# Reading the interface between a minibinder and a tail fiber assembly protein

The target, a tail fiber assembly protein from Pseudomonas: MYFSVQTGGFYDPDMHGPFEPGNPACGIPSDAVEISREQWAELLAGNAAGQIITVKKGLPVLADPPPPTSDELMDQERRWRDGRLTQTDSVVTRHRDEQEDGAATTLTADQYSQLQAYRRALRAWPESGEFPLSQHRPPAPEWLSGLLA

The starting binder, 68 residues long: SQEFLRGIVALYKQAEANPDEVDRDEVERVYERAKAEAESARQKQQVEDMYNAVRLNLLEGEKAKAAQ

The two are predicted to dock like this:
């Protein structure tokens, strides 16, 4: 098993061909260093558990991920908000179509009002004094999770 | 949060233990979903590393079967 600092990738000769540093046709980068299969498996298990693979003295090692920057947190919260609006779009459309058809609606009038209030809070989330603190996200109506599942 | 890796990590573990039971079409679908859910360059690299690990475990399973 090989690791390249240049590419950040792992390479196995059985998959990528033999390691031949200096051969431009080689499937393994010429800077690659050999690691054991046990080291590779440990690195992947740590990566799967939320650690990052970084380089120390030319070798891959596990490290805790850096905390997100303020800009990254703001972007994450905008994407979350947009996703919740998108996820609830179909519920709004269904209710309006049911009303227009004169059919029994899936939501009660009170539930629909709560949904619209929630969506207003979502649209205003980036302007909140608590943004981008995810623990202070606008609360969803309790019944909403049962409809989106 | 590592939720975007959940599916590909499950396939990695399955390919390690029982490579012959892994559906390669499912690997591709799960990989594409994980890649689409990854938001940062670092998260995208995590998905690629895990995908290659699944493929290596499947290759090792084929080699072991051929050696029988």
């Amino acid at each position: 098993m090989y690791f390249s600092v240049q590419t950040g990738g792992f390479y196995d000769p059985d998959m990528h061909g033999p390691f031949e540093p200096g051969n431009p046709a080689c499937g393994i980068p010429s800077d690659a260093v050999e690691i054991s299969r046990e080291q590779w498996a440990e690195l992947l298990a740590g990566n799967a558990a939320g650690q990052i693979i970084t380089v120390k003295k030319g070798l891959p090692v596990l490290a805790d991920p850096p905390p997100p920057t303020s800009d990254e947190l703001m972007d994450q919260e905008r994407r979350w908000r947009d996703g919740r609006l998108t996820q609830t779009d179909s519920v709004v459309t269904r209710h309006r179509d049911e009303q227009e058809d004169g059919a029994a609606t899936t939501l009660t009038a009170d539930q629909y009002s709560q949904l619209q209030a929630y969506r207003r809070a979502l649209r205003a989330w980036p302007e909140s004094g608590e943004f981008p603190l995810s623990q202070h996200r606008p609360p969803a109506p309790e019944w909403l999770s049962g409809l989106l599942a | 949060s590592q939720e975007f890796l959940r599916g590909i990590v499950a396939l990695y573990k399955q390919a390690e233990a029982n490579p012959d039971e892994v559906d390669r079409d499912e690997v591709e679908r799960v990989y594409e979903r994980a890649k689409a859910e990854a938001e940062s360059a670092r998260q995208k690299q995590q998905v690629e590393d895990m995908y290659n690990a699944v493929r290596l475990n499947l290759l090792e399973g084929e080699k072991a079967k051929a050696a029988q």

The binder's third helix lies across a hydrophobic surface formed by the target's Met15, Trp40, Leu44 and Ala48, beside a strand that includes Gly8, Gly9 and Phe10. Its first helix also reaches the target's Ala48.

Every structure and outcome here comes from computer prediction, not from an assay. Each mutant is compared with the parent sequence, the best design up to that point, and mutations are always in the binder.

## The third helix and the hydrophobic surface

Is a mutant with glutamine in place of Met50, glutamate in place of Ala53 and tyrosine in place of Leu56 predicted to be the better binder? Met50 rests on the target's Leu44 and Ala48, Ala53 on Trp40 and Leu44, and Leu56 on Met1, Asp12, Met15 and Trp40. No, it is predicted to be worse, and has no reliable docked position. Polar groups probably suit this greasy surface poorly.

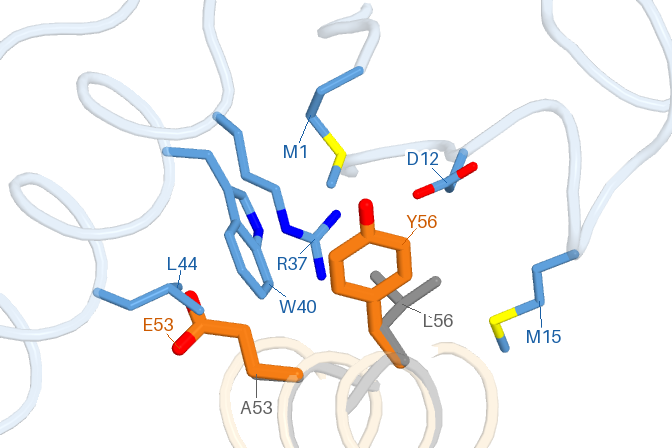
Tyrosine for Leu56 and glutamate for Ala53, overlaid on the parent's pose near the target's Met15, Trp40 and Leu44, with old side chains gray, new ones orange and target residues blue. Here and below, any dashes link polar atoms that lie close in one sampled model; the discussion ignores those that don't recur across predictions.

Do tyrosine in place of Arg42 and histidine in place of Arg55 help the binder stick? Arg42 grazes the target's Ile52, and Arg55 leans on Met15. Yes, predicted binding improves, and this becomes the parent sequence. Tyr42 hydrogen-bonds to the backbone of the target's Ile53, while His55 only brushes Met15. The new bond may explain the gain, though neither mutation is tested alone.

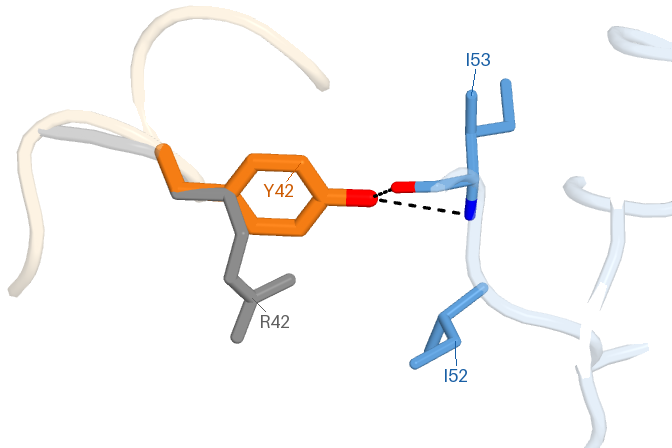
Tyrosine for Arg42 beside the target's Ile52 and Ile53, with the old binder overlaid on the new pose.

Would serine in place of Gln45, asparagine in place of Gln46 and valine in place of Ala53 make a better binder? Gln45 lies on the target's Gly8 and Gly9, Gln46 skims Asn47, and Ala53 meets Trp40 and Leu44. Probably not; it looks far worse, with no dependable pose. Serine may be too short to reach the strand, and branched valine may crowd the space alanine fits.

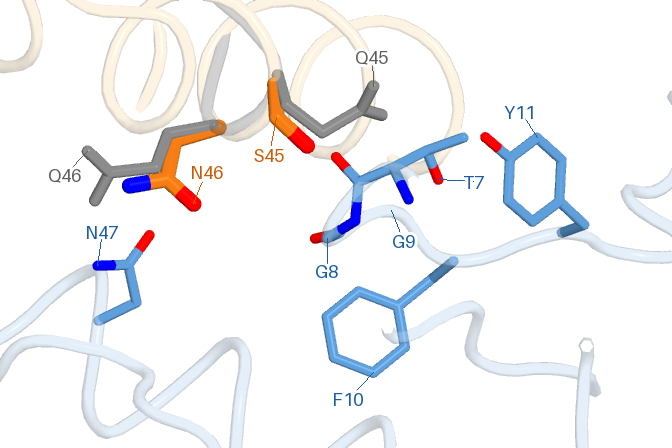
Serine for Gln45 and asparagine for Gln46, overlaid on the parent's pose near the target's Gly8, Gly9 and Asn47.

## Along the target's strand

How does predicted affinity change with asparagine in place of Asp49? The aspartate touches the target's Phe10 and hydrogen-bonds to its backbone. Predicted affinity rises sharply, giving a new parent sequence. Asn49 bonds to the backbones of both Gly8 and Phe10 and lies against Gly9, and the binder's Tyr12 and Lys13 settle onto the target's Ala48. An amide can donate as well as accept hydrogen bonds, which likely suits an exposed strand edge better than a charged carboxylate.

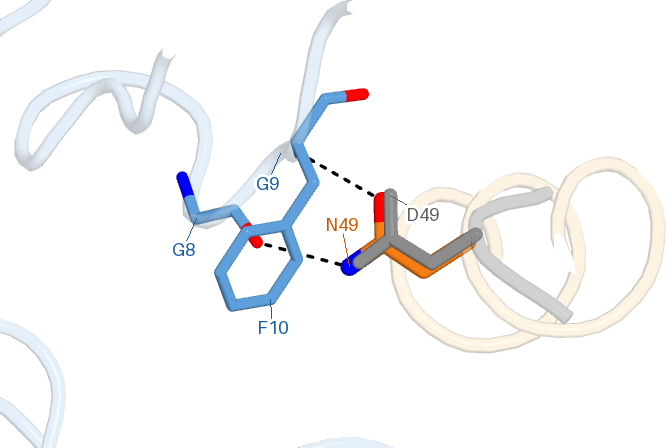
Asparagine for Asp49 beside the target's Gly8, Gly9 and Phe10.

Are leucine in place of Tyr42 and asparagine in place of Gln46 predicted to strengthen binding? Tyr42 bonds to the target's Ile53 backbone, and Gln46 hardly reaches Asn47. No, the prediction is far worse. Leu42 rests on the target's Ile52 and Asn46 on Asn47, but leucine's side chain cannot hydrogen-bond. That may matter, as may the binder's Tyr12 and Lys13 leaving the target's Ala48.

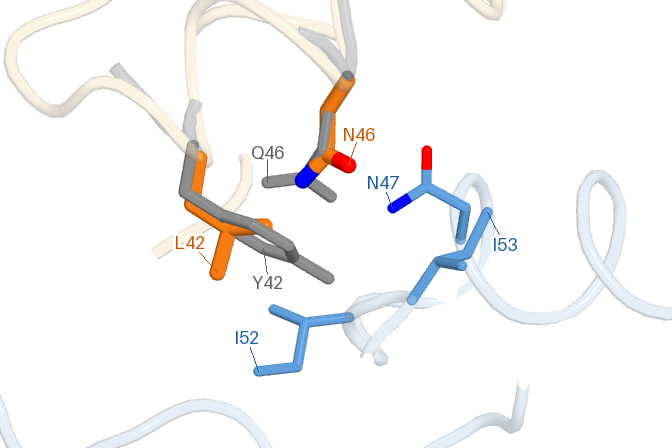
Leucine for Tyr42 and asparagine for Gln46 near the target's Asn47, Ile52 and Ile53, with the old binder overlaid on the new pose.

## The first helix and the edges of the site

Does the binder hold on better with phenylalanine in place of Val9 and alanine in place of both Lys13 and Asn52? Val9 and Lys13 touch the target's Ala48, Lys13 also bonds to its backbone, and Asn52 touches Met15. No, predicted binding is much weaker. Phe9 and Ala52 keep their partners, but Ala13 makes no lasting contact and the binder's Tyr12 slips off the target's Ala48. The first helix seems to lose part of its footing.

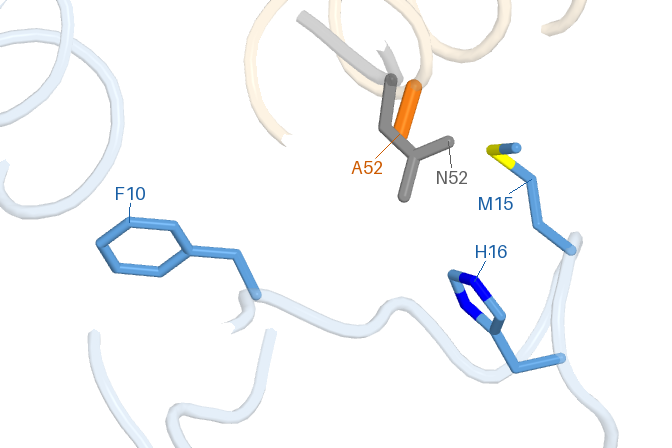
Alanine for Asn52 near the target's Phe10, Met15 and His16.

Would proline in place of Ala41 and arginine in place of Lys44 be an improvement? Neither original residue steadily touches the target. Probably not; it looks worse. The replacements make no steady contact either, and the binder's Tyr12 and Lys13 lose the target's Ala48. Proline may disturb the third helix, but that is a guess.

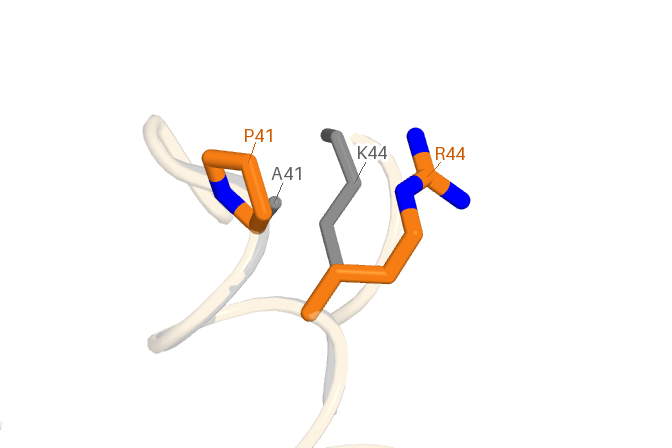
Proline for Ala41 and arginine for Lys44, with the old binder overlaid on the new pose and no target residue close enough to draw.

What happens to predicted affinity with arginine in place of each of Tyr31, Tyr42 and Lys63? Only Tyr42 has a steady contact, its bond to the target's Ile53 backbone. Predicted affinity rises, and this mutant becomes the parent sequence. Arg31 and Arg63 stay clear, while Arg42 bonds to the backbones of the target's Val5 and Gln6 and lies along Thr7 and Gly8. Those bonds plausibly contribute. The starting design's Arg42 lacked them, so its value appears to depend on the surrounding sequence.

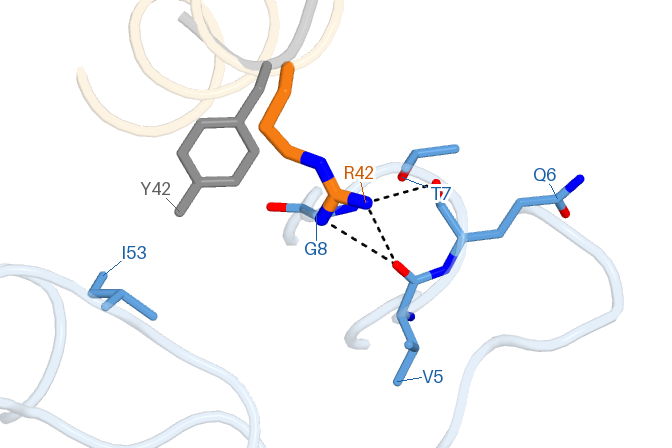
Arginine for Tyr42 among the target's Val5, Gln6, Thr7, Gly8 and Ile53.

Is a mutant with leucine in place of Gln45 and proline in place of Met50 predicted to bind better? Gln45 touches the target's Gly9, and Met50 covers Leu44, Asn47 and Ala48. No, it is predicted to be far worse, and no convincing complex forms. A mid-helix proline breaks backbone hydrogen bonding, and here also removes a broad contact, making it the likelier cause.

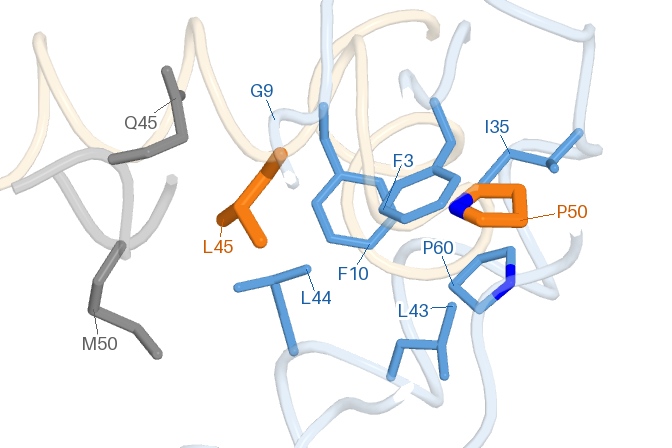
Leucine for Gln45 and proline for Met50, overlaid on the parent's pose near the target's Gly9, Phe10 and Leu44.

Does lysine in place of Ser1, which sits against the target's Glu72, tighten binding? No, predicted binding weakens. Despite its positive charge, Lys1 forms no salt bridge and only grazes the target's Pro66 and Glu72, while the binder's Gln2 loses the target's Ile52. The longer side chain may unsettle this end of the binder.

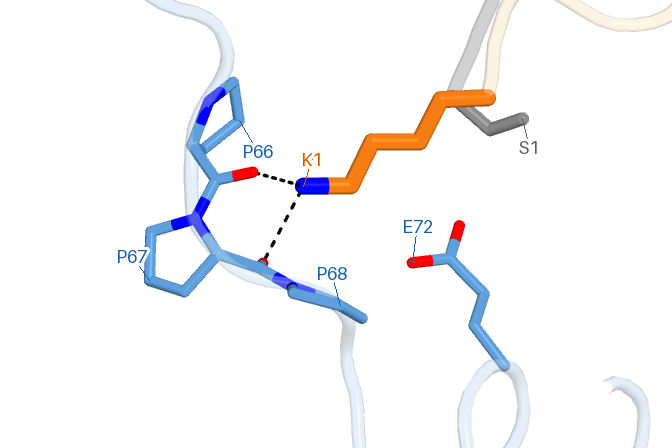
Lysine for Ser1 near the target's Pro66 and Glu72.

## Around the target's Met15, Trp40 and Leu44

Would phenylalanine in place of both Asn52 and His55, which each touch the target's Met15, make the binder better? Probably not; it looks about the same. Both rings rest on Met15, and Phe52 also reaches the target's Asp12 and His16. This edge seems to accept aromatic bulk without rewarding it.

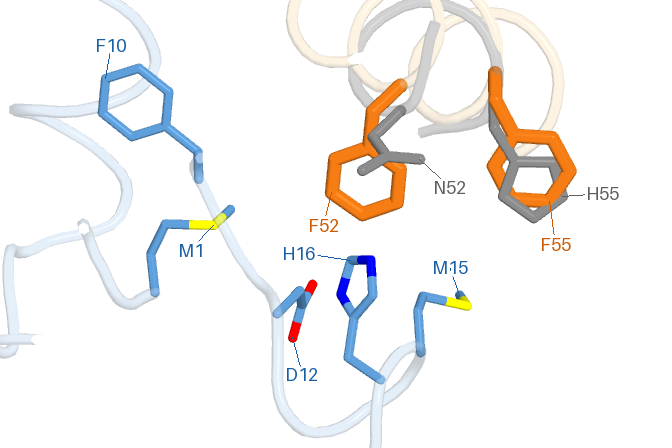
Phenylalanines for Asn52 and His55 near the target's Asp12, Met15 and His16.

How does predicted affinity respond to tyrosine in place of Leu5, asparagine in place of Ala53 and glutamate in place of Leu56? Leu5 brushes the target's Asn47, Ala53 sits on Trp40 and Leu44, and Leu56 on Met15 and Trp40. Predicted affinity falls steeply, and the pose becomes uncertain. Burying two polar side chains against Trp40 is probably costly.

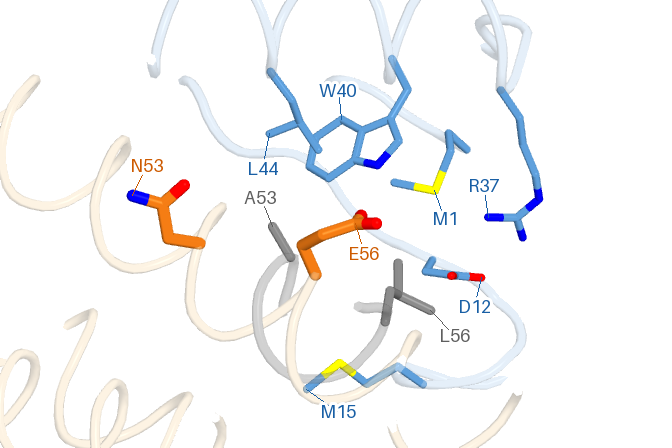
Glutamate for Leu56 and asparagine for Ala53 near the target's Met15, Trp40 and Leu44.

Are arginine in place of Gln45 and leucine in place of Met50 predicted to give a better binder? The originals touch the target's Gly9 and its Leu44, Asn47 and Ala48, respectively. No, the prediction is worse. Arg45 adds a contact with the target's Gly8 and a hydrogen bond to Tyr11, but Leu50 keeps only Leu44. Methionine's longer reach may be worth more than the added bond.

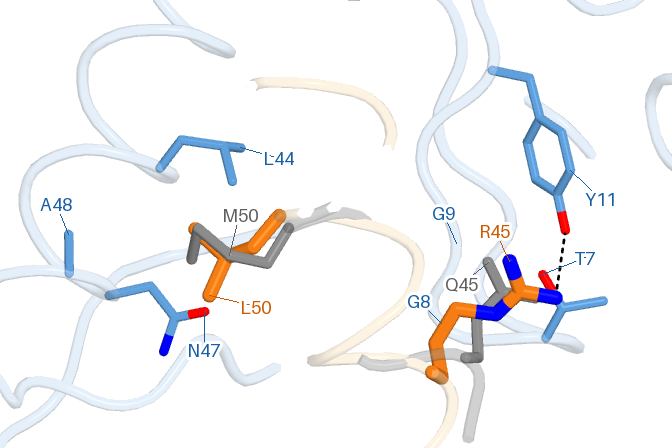
Arginine for Gln45 and leucine for Met50 near the target's Gly8, Tyr11, Leu44 and Ala48.

Does the binder stick better with isoleucine in place of Leu5, proline in place of Arg42 and aspartate in place of Ala53? Leu5 skims the target's Asn47, Arg42 bonds to Val5 and Gln6, and Ala53 meets Trp40 and Leu44. No, predicted binding is far poorer, with no trustworthy pose. Proline cannot make arginine's bonds and aspartate brings charge to a hydrophobic spot, so either could be responsible.

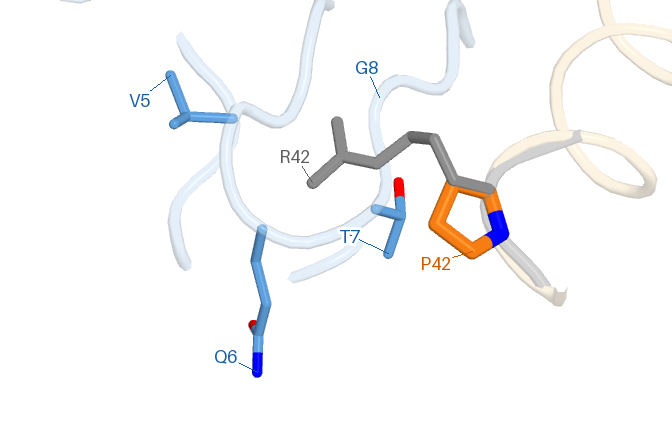
Proline for Arg42, overlaid on the parent's pose beside the target's Val5, Gln6, Thr7 and Gly8.

Would leucine in place of Glu3 and tyrosine in place of Leu56 help? Glu3 just reaches the target's Arg79, and Leu56 rests on Met15 and Trp40. Probably not; the prediction looks unchanged. Leu3 has no steady contact, while Tyr56 keeps Trp40 and trades Met15 for Arg37. Tyrosine seems tolerable here, which suggests the first mutant suffered more from its changes at positions 50 and 53.

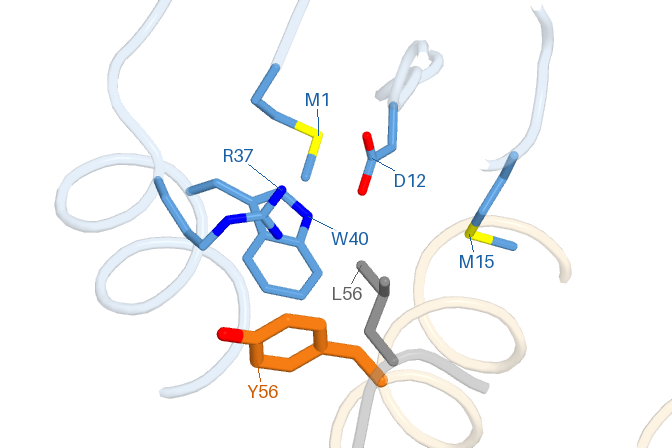
Tyrosine for Leu56 near the target's Met15, Arg37 and Trp40.

## The strand edge and its flanks

Where does predicted affinity go with asparagine in place of Ser1, methionine in place of Asn49 and tryptophan in place of His55? Ser1 touches the target's Glu72, Asn49 bonds to Gly8 and Phe10, and His55 touches Met15. Predicted affinity drops sharply, leaving no well-defined pose. Methionine cannot replace the amide's bonds to the strand, a likely cause, though the other mutations may share it.

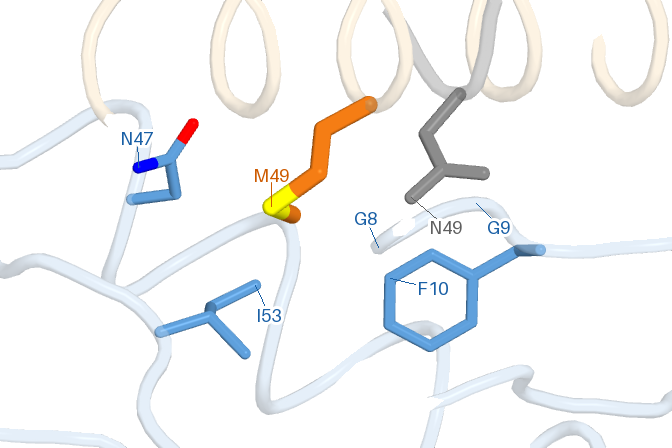
Methionine for Asn49 beside the target's Gly8, Gly9 and Phe10.

## What this target wants from a binder

The best design overall carries Arg31, Asn49, His55 and Arg63, with position 42 back at arginine. It has a confidently modelled interface and is predicted to bind far better than the start.

Its sequence: SQEFLRGIVALYKQAEANPDEVDRDEVERVRERAKAEAESARQKQQVENMYNAVHLNLLEGERAKAAQ

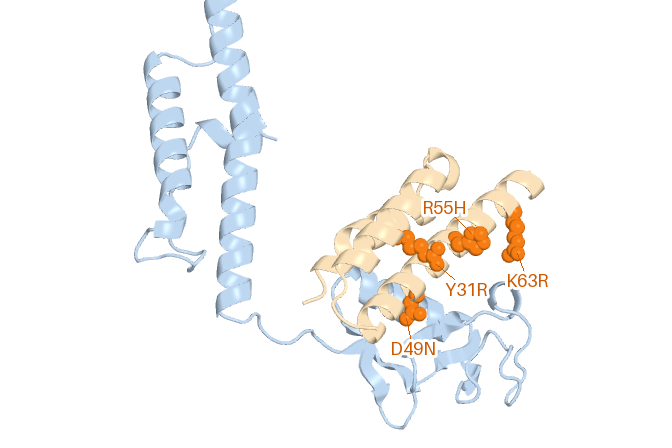
The final complex, with the target pale blue, the binder pale orange and side chains that differ from the start as orange spheres.

The predictions favor side chains that hydrogen-bond to the target's exposed backbone. The clearest case is asparagine at binder position 49, pairing with the target's Gly8 and Phe10. Position 42 appears to want a long hydrogen-bond donor, here arginine reaching the target's Val5 and Gln6.

Over the target's Met15, Trp40, Leu44 and Ala48, they favor keeping flexible Met50, small Ala53 and a large, mostly nonpolar residue at 56. Every mutant that replaces Ala53 is predicted to bind worse, though each carries other mutations too. The binder's Val9, Tyr12 and Lys13 add a second foothold on the target's Ala48, and aromatic rings at binder positions 52 and 55 look optional.

The predictions argue against polar or charged side chains facing the target's Trp40 and Leu44, proline in the binder's third helix, lysine at its first position, and purely hydrophobic residues at 42 or 49.